Tuning a nanobody against a DUF961 domain-containing protein

The target is a DUF961 domain-containing protein: MELKFVVPDMAETFGKLSYAGEGEILTEGYGRNTTVIGRSYHLYSSKQRADDIEVVVAAEAGEKDFDQDQPLKAVNPHLVAKGYEIENRGFTDYVLYVDDLVKE

The starting nanobody, numbered sequentially along its chain, is: EVQLVESGGGLVQAGGSLRLFCAASGFTFSDYNMSWLRQAPGKRREWVALILAGGSTYYADSVKDRFTISRDNAKNTVSLQMNSLKPEDTAIYFCARNSPGGIFFVARDADYWGQGTQVTVSS

Co-folded model of the target and the binder:
């Protein structure tokens, strides 16, 4: 197993987080060996100037159902690299991956 | 040529049901994960339901327990049974094929989708 992740300082980077809405499913694998590895959610951040941020919750934590603007805490957050290709050039996005989102 | 052709949309009263169908061709259907996406006016396209090549199914929270995705590998079709329809379900519904491998988001990384079929739910 290769551990390639960055553990962000959530308070310094994002401040307080609150629920903004549902995202979508993230999968991994090929064909019949495809599995769901997480489900994303949109959050508001008190320190980020962007409209919202997107966080992927590990599939093991189950589905989350929060009211709009519910204050949340991220459990064990880390950044994961996700590669993609545009016009035969490789690029890397970073995904904020967490073990869980819980009410604060 | 990959083709996905949706059908079964229409106008229905709130509380009603519709069944959507998607005919697939031009690829080995049984090897691919398939999904339904939808797009309401002025909103981004969102995922609705996913069926993996292995048969497991997953749903957006807003449609869970009301919608059922299924597939028929012998007929190369995907279906979406929609029950207890609400006005907020009004959208164009798209059948989509997901990328065959790697790490992919269901909606934003779908590699093909059809022209869509309109579903309109009146109150």
């Amino acid at each position: 197993m290769e551990l390639k992740f960055v553990v962000p300082d959530m308070a310094e980077t994002f401040g307080k987080l609150s629920y903004a809405g549902e995202g979508e499913i993230l999968t991994e694998g090929y064909g019949r060996n495809t599995t769901v590895i997480g489900r994303s959610y949109h959050l508001y951040s008190s320190k980020q100037r962007a409209d919202d941020i997107e966080v992927v919750v590990a599939a093991e934590a189950g589905e989350k159902d929060f009211d709009q603007d519910q204050p949340l805490k991220a459990v064990n957050p880390h950044l994961v690299a996700k590669g993609y290709e545009i016009e035969n050039r490789g690029f890397t996005d970073y995904v904020l991956y967490v073990d869980d989102l819980v009410k604060e | 040529e990959v083709q996905l052709v949706e059908s079964g949309g229409g106008l229905v009263q709130a509380g009603g049901s519709l069944r959507l169908f998607c005919a697939a061709s031009g690829f080995t259907f049984s090897d691919y994960n398939m999904s339904w996406l939808r797009q309401a006016p002025g909103k981004r396209r969102e995922w609705v339901a996913l069926i993996l090549a292995g048969g497991s199914t997953y749903y957006a929270d807003s449609v869970k327990d009301r919608f059922t995705i299924s597939r028929d590998n012998a007929k190369n079709t995907v279906s979406l049974q929609m029950n207890s329809l609400k006005p907020e379900d009004t959208a164009i519904y798209f059948c989509a094929r997901n990328s065959p491998g790697g790490i992919f988001f269901v909606a934003r990384d779908a590699d093909y989708w059809g022209q869509g079929t309109q579903v309109t739910v009146s109150s």

All structures and effects on binding described here are computer predictions, not measurements.

The first design makes the swap A107K in the binder's CDR3 and is predicted to weaken binding drastically. Ala107 hydrogen-bonds through its backbone to the target's Glu24, whereas the lysine variant cannot be placed reliably on the target. A positive charge near a glutamate sounds attractive, but a backbone this close may leave no room for a long side chain. The starting nanobody remains the current lead.

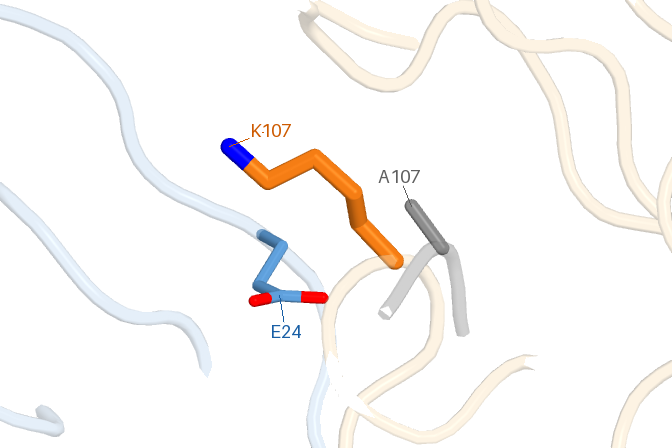
A107K beside target Glu24, with the old side chain in gray, the new one in orange and the target in blue. In every panel, a dashed line is a polar contact in that particular model; some don't hold up in repeat predictions, and the text doesn't count them.

Pairing L52D in CDR2 with D109I in CDR3 also greatly weakens predicted binding. In the current lead, Leu52 rests against target Thr34 and Asp109 forms a salt bridge with target Lys82. The variant has no dependable bound structure. Putting charge into a packing contact and removing it from an ion pair could both be costly.

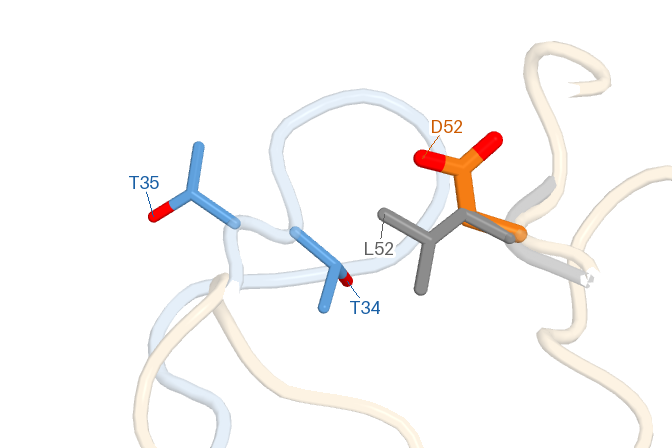
L52D overlaid on the earlier design's pose, near target Thr34 and Thr35.

P100L, in CDR3, is predicted to strengthen binding. Leucine keeps the proline's backbone hydrogen bond to target Gly31 and adds packing against Tyr30 in the same target loop. Further along the binder, Ile103 gains a backbone bond to target Gly83, and Phe104 settles against target Gly83 and Tyr84. Releasing the proline's constraint may help CDR3 fit the surface. This design becomes the current lead.

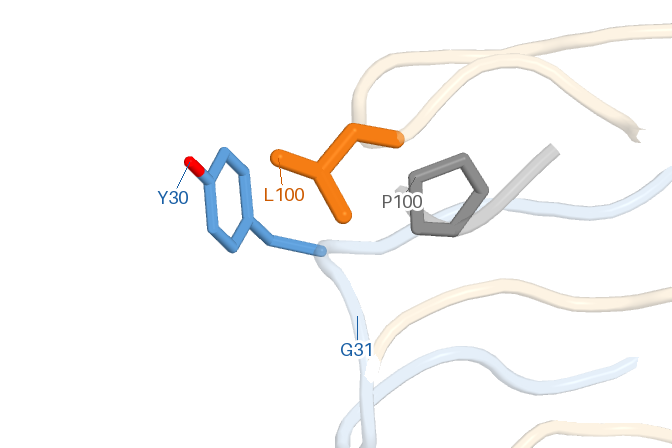
P100L with target Tyr30 and Gly31.

With L52Q in CDR2 and F104P in CDR3, modelled binding becomes far weaker. No trustworthy complex emerges, so the clues lie in the old contacts. The binder's Leu52 touches target Thr34, while its Phe104 pairs backbone to backbone with target Thr27. Proline lacks an amide hydrogen and suits strand pairing poorly, though the polar glutamine may share the blame.

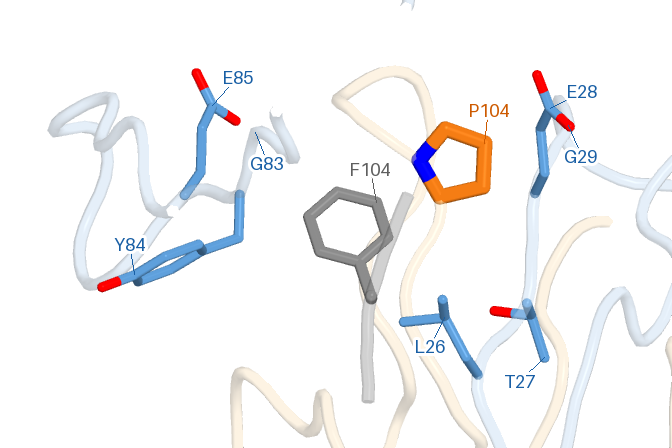
F104P superimposed on the earlier design's pose, with target Thr27, Gly83 and Tyr84.

The CDR3 swaps F105V and R108K together are predicted to weaken binding severely. Phe105 lies among the target's Glu24, Leu26, Val56, Lys82 and Val95, and Arg108 makes salt bridges to target Glu24 and Glu54. How the variant would sit is uncertain. Valine probably cannot fill the ring's space, and lysine, despite keeping the charge, may not span the glutamates as arginine does.

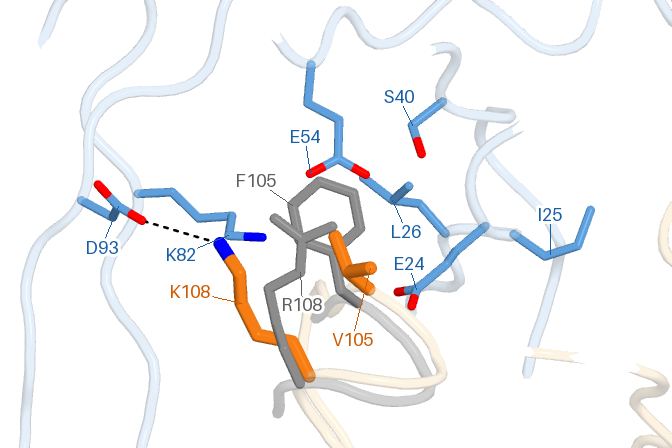
F105V and R108K among target Glu24, Leu26, Glu54 and Lys82.

Reverting with L100P while adding F104I leaves predicted binding about where it is. The restored proline touches target Tyr30 but lacks the bond to Gly31. The binder's Ile104 keeps the backbone pairing with target Thr27 and gives up the ring's contacts with Gly83 and Tyr84. New contacts elsewhere, such as binder Leu50 against target Ile25, may compensate. An aromatic ring seems dispensable at 104, but the current lead is kept.

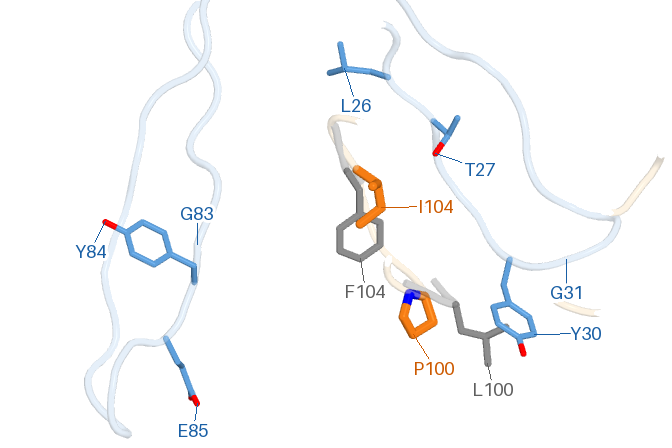
F104I and L100P with target Thr27, Tyr30, Gly31 and Tyr84.

A design carrying F105D and R108L is expected to bind much more weakly, and its placement is unresolved. Aspartate puts a negative charge where the binder's Phe105 covers a largely hydrophobic patch beside target Glu24. Leucine cannot replace the arginine's salt bridges to target Glu24 and Glu54. Either change could account for the drop.

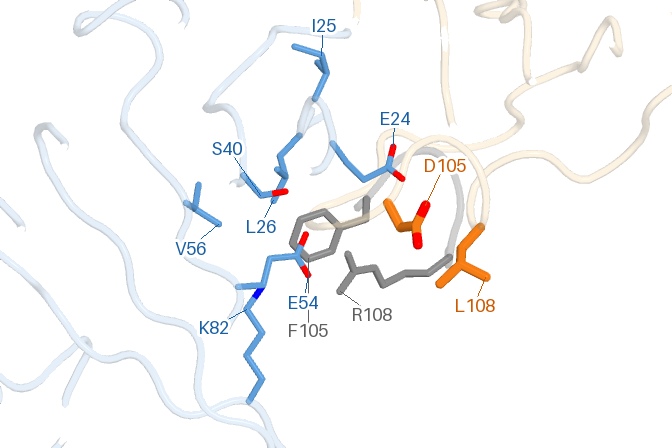
F105D and R108L near target Glu24, Leu26, Glu54 and Val56.

Combining A53S in CDR2 with I103E in CDR3 sharply weakens predicted binding. In the current lead, Ala53 touches target Arg32, and Ile103 lies against target Leu26, Glu28 and Lys82. The variant yields no reliable complex. Repulsion between the new glutamate and target Glu28 is a reasonable guess, although the serine's effect cannot be separated out.

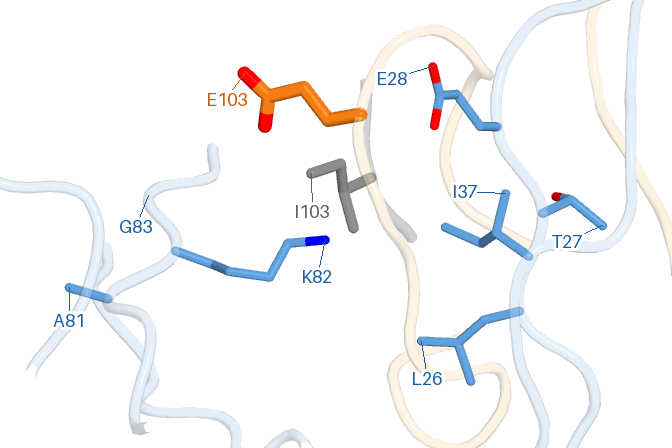
I103E with target Leu26, Glu28 and Lys82.

On its own, I103R makes no real difference to predicted binding. Arginine still lies along target Leu26 and Glu28, and now reaches Ile37, forms a salt bridge with Glu28 and hydrogen-bonds to Tyr97. However, its backbone bond to target Gly83 disappears, as does the packing of binder Phe104 against target Gly83 and Tyr84. Gains and losses appear to cancel, and the current lead keeps isoleucine.

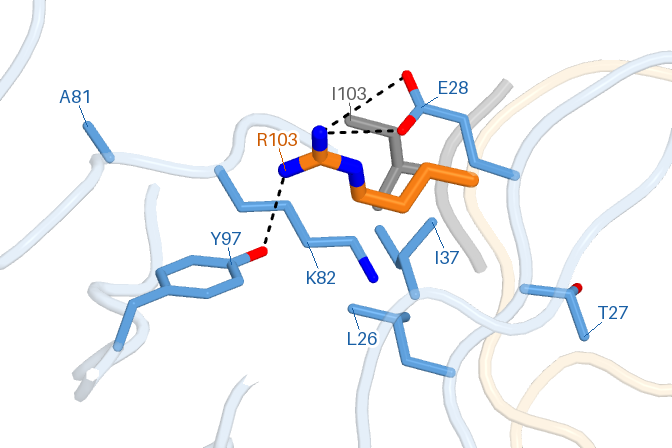
I103R with target Leu26, Glu28, Ile37 and Tyr97.

L100P together with I103F is predicted to weaken binding. The binder's Phe103 adds contacts with target Ile37 and Tyr97 but loses the bond to Gly83. Its Pro100 lacks the leucine's packing against target Tyr30, and its Phe104 leaves target Gly83 and Tyr84. This undoes the contacts that came with P100L, so the reversion may matter as much as the new ring.

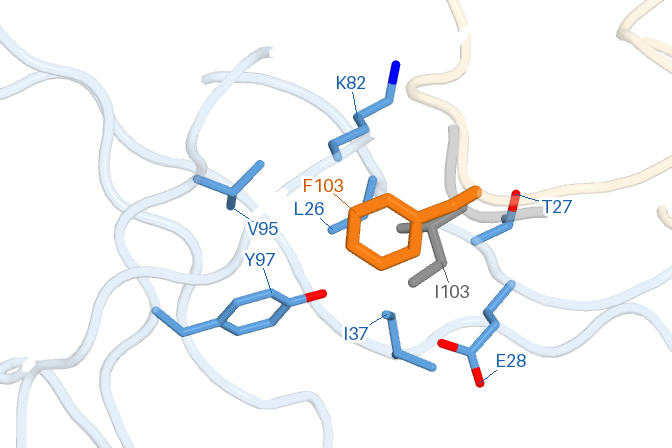
I103F among target Leu26, Glu28, Ile37, Lys82 and Tyr97.

Predicted binding weakens steeply with F104M and D109W. Methionine preserves the backbone bonds to target Thr27 but not the packing against Gly83 and Tyr84. Tryptophan lies against target Lys82 and Tyr84, at the cost of the aspartate's salt bridge. The binder's Tyr59, Leu100 and Ile103 also lose contacts, which suggests that the pair disturbs the fit more widely.

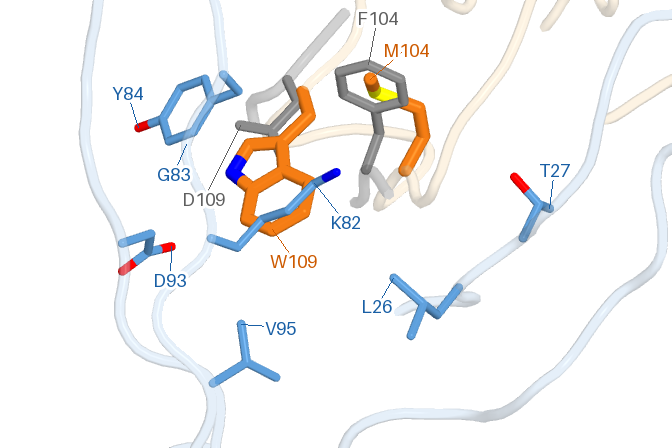
F104M and D109W with target Thr27, Lys82, Gly83 and Tyr84.

In CDR1, the single swap N33R is predicted to weaken binding greatly. Asn33 both touches and hydrogen-bonds to target Thr34, and with arginine there is no convincing bound arrangement. The site seems to suit a short polar group, with little room for a long charged one.

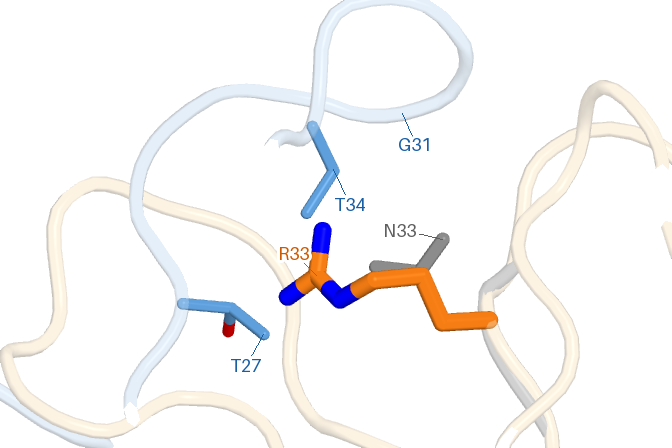
N33R laid over the earlier design's pose, near target Thr27, Gly31 and Thr34.

The design with S99N and D109Y, both in CDR3, comes out far weaker in modelled binding. Ser99 only grazes target Glu85, and asparagine finds no lasting contact. Tyrosine stays against target Tyr84 and hydrogen-bonds to Asp93, but the salt bridge to Lys82 is gone, and binder Ile103 and Phe104 lose their hold on target Gly83. Each replacement of the binder's Asp109 has fared badly, hinting that its charge matters, though each comes with a second swap.

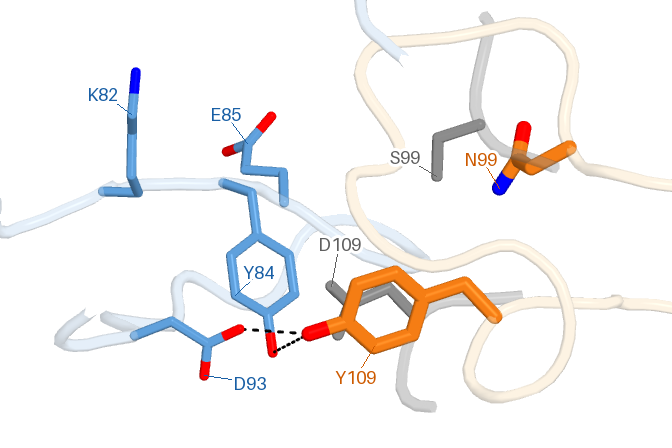
D109Y and S99N with target Lys82, Tyr84, Glu85 and Asp93.

L100V plus G102F brings a large predicted weakening of binding, with no credible complex to inspect. In the current lead, Leu100 and Gly102 make backbone bonds to target Gly31 and Gly29, respectively. Glycine may allow a close approach or a bend that phenylalanine cannot, and the shorter, branched valine may fit less well against target Tyr30.

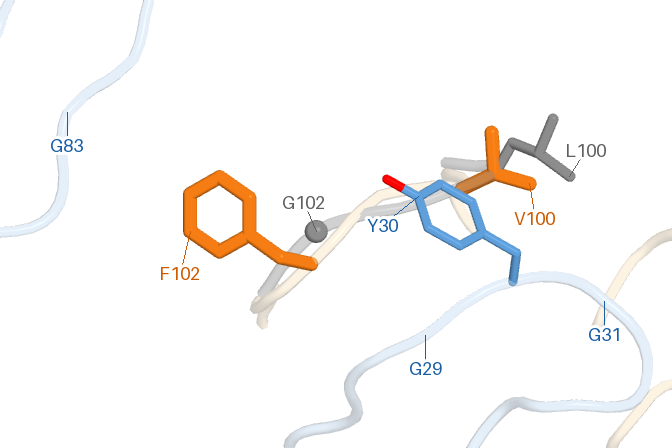
G102F and L100V beside target Gly29, Tyr30 and Gly31.

Introducing F104Y and V106N is likewise expected to weaken binding a great deal. Both positions keep their backbone pairing, with target Thr27 and Ile25 respectively. But tyrosine loses the packing against target Gly83 and Tyr84, asparagine loses that against Ile25, and the binder's Tyr59, Leu100 and Ile103 lose backbone bonds. Added polarity may be poorly accommodated along this closely paired stretch.

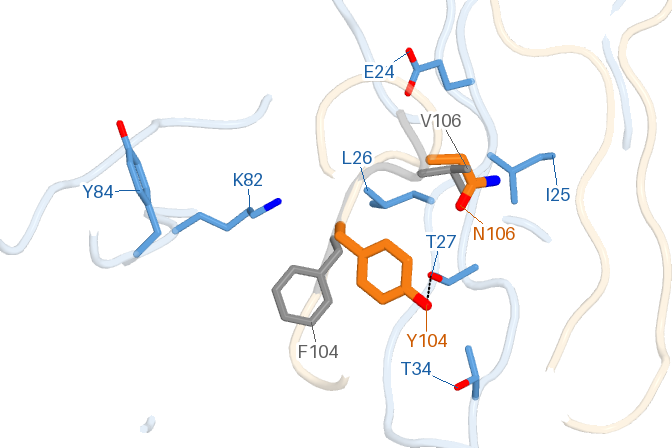
F104Y and V106N with target Glu24, Ile25, Thr27 and Tyr84.

Y59T in CDR2 and A107G in CDR3 together strengthen predicted binding. The new residues keep the same backbone bonds, to target Arg39 and Glu24 respectively. Around them, binder Leu50 meets target Ile25, binder Phe105 meets target Ser40, and a backbone bond to target Glu24 shifts from binder Val106 to Arg108. Glycine may let the loop settle closer, which would fit the result with lysine, but the threonine could contribute too. Both swaps join the current lead.

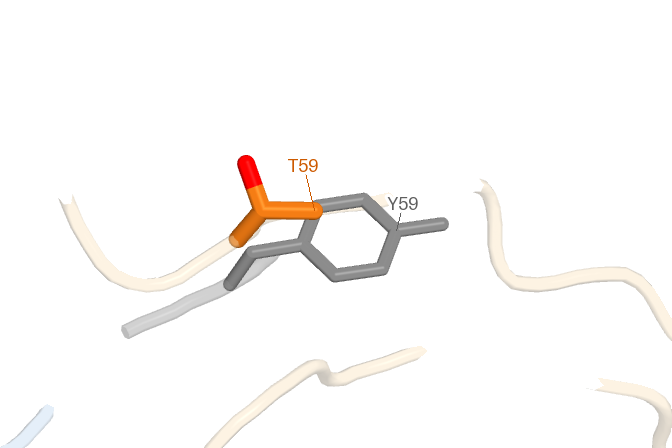
Y59T, with no target residue near enough to be drawn.

R108H alone is predicted to weaken binding dramatically. The binder's Arg108 engages target Glu24 through both backbone and side chain and also forms a salt bridge with Glu54, while the histidine variant has no well-defined placement. Histidine is shorter and mostly uncharged at neutral pH, so this acidic patch probably needs the arginine's charge and reach.

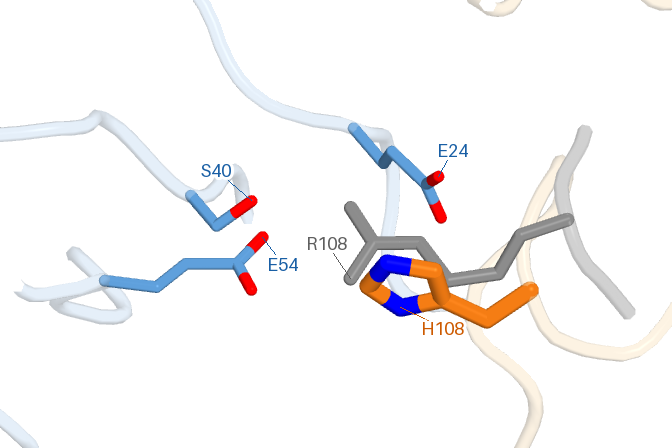
R108H with target Glu24, Ser40 and Glu54.

The CDR3 pair I103M and V106A is predicted to strengthen binding. Methionine keeps contact with target Leu26 and Lys82 and reaches the hydrophobic Ile37 and Val80, giving up Glu28 and the bond to Gly83. Alanine retains the backbone pairing with target Ile25 without the valine's packing, and binder Phe104 comes off target Gly83 and Tyr84, so those packing contacts appear optional. A flexible nonpolar chain at 103 may explain the gain, but neither swap is tested alone. Both are carried forward.

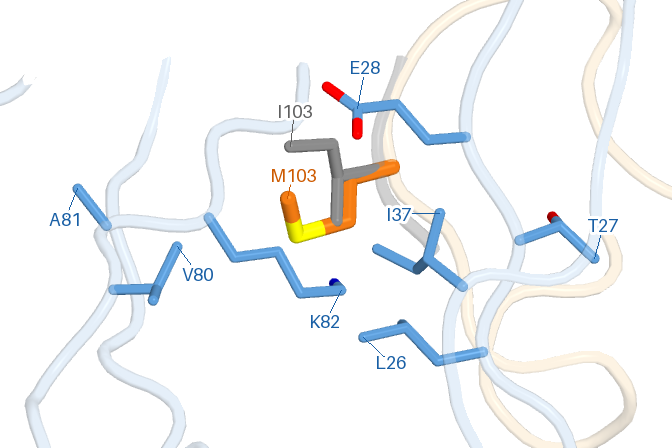
I103M among target Leu26, Ile37, Val80 and Lys82.

The best design overall carries Y59T, P100L, I103M, V106A and A107G. Its interface is modelled with confidence, and it is predicted to bind far more strongly than the starting nanobody.

Its sequence is: EVQLVESGGGLVQAGGSLRLFCAASGFTFSDYNMSWLRQAPGKRREWVALILAGGSTYTADSVKDRFTISRDNAKNTVSLQMNSLKPEDTAIYFCARNSLGGMFFAGRDADYWGQGTQVTVSS

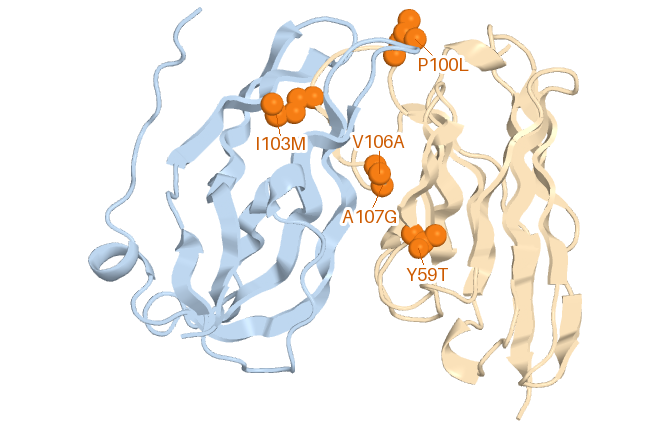
The whole final complex, with the target in pale blue, the binder in pale orange and the side chains that differ from the start as orange spheres.

Against this target, the predictions favor a CDR3 whose backbone runs along the strand and loop from Glu24 to Gly31. On the binder, that goes with leucine at 100 against target Tyr30, glycine at 102, a flexible nonpolar residue such as methionine at 103, and a hydrophobic residue at 104 that permits strand pairing. Phenylalanine at 105 covers the patch around target Leu26, Val56 and Val95, followed by a small nonpolar residue at 106 and a tiny one at 107.

They also favor matched charges, with binder Arg108 facing target Glu24 and Glu54, and binder Asp109 facing target Lys82. Outside CDR3, the binder's Asn33 and Leu52 hold target Thr34, while its Trp47, Leu50 and Tyr58, which are never varied, surround target Ile25.

The clearest things to avoid are long charged side chains at binder positions 33 and 107, and histidine at 108. Paired swaps argue less directly against bulk at 102, acid at 103, proline at 104, added polarity at 52 or 106, and giving up Phe105 or Asp109. Extra contacts alone do not reliably improve predicted binding, and the favored designs adjust side chains while preserving the strand pairing and the CDR3 salt bridges.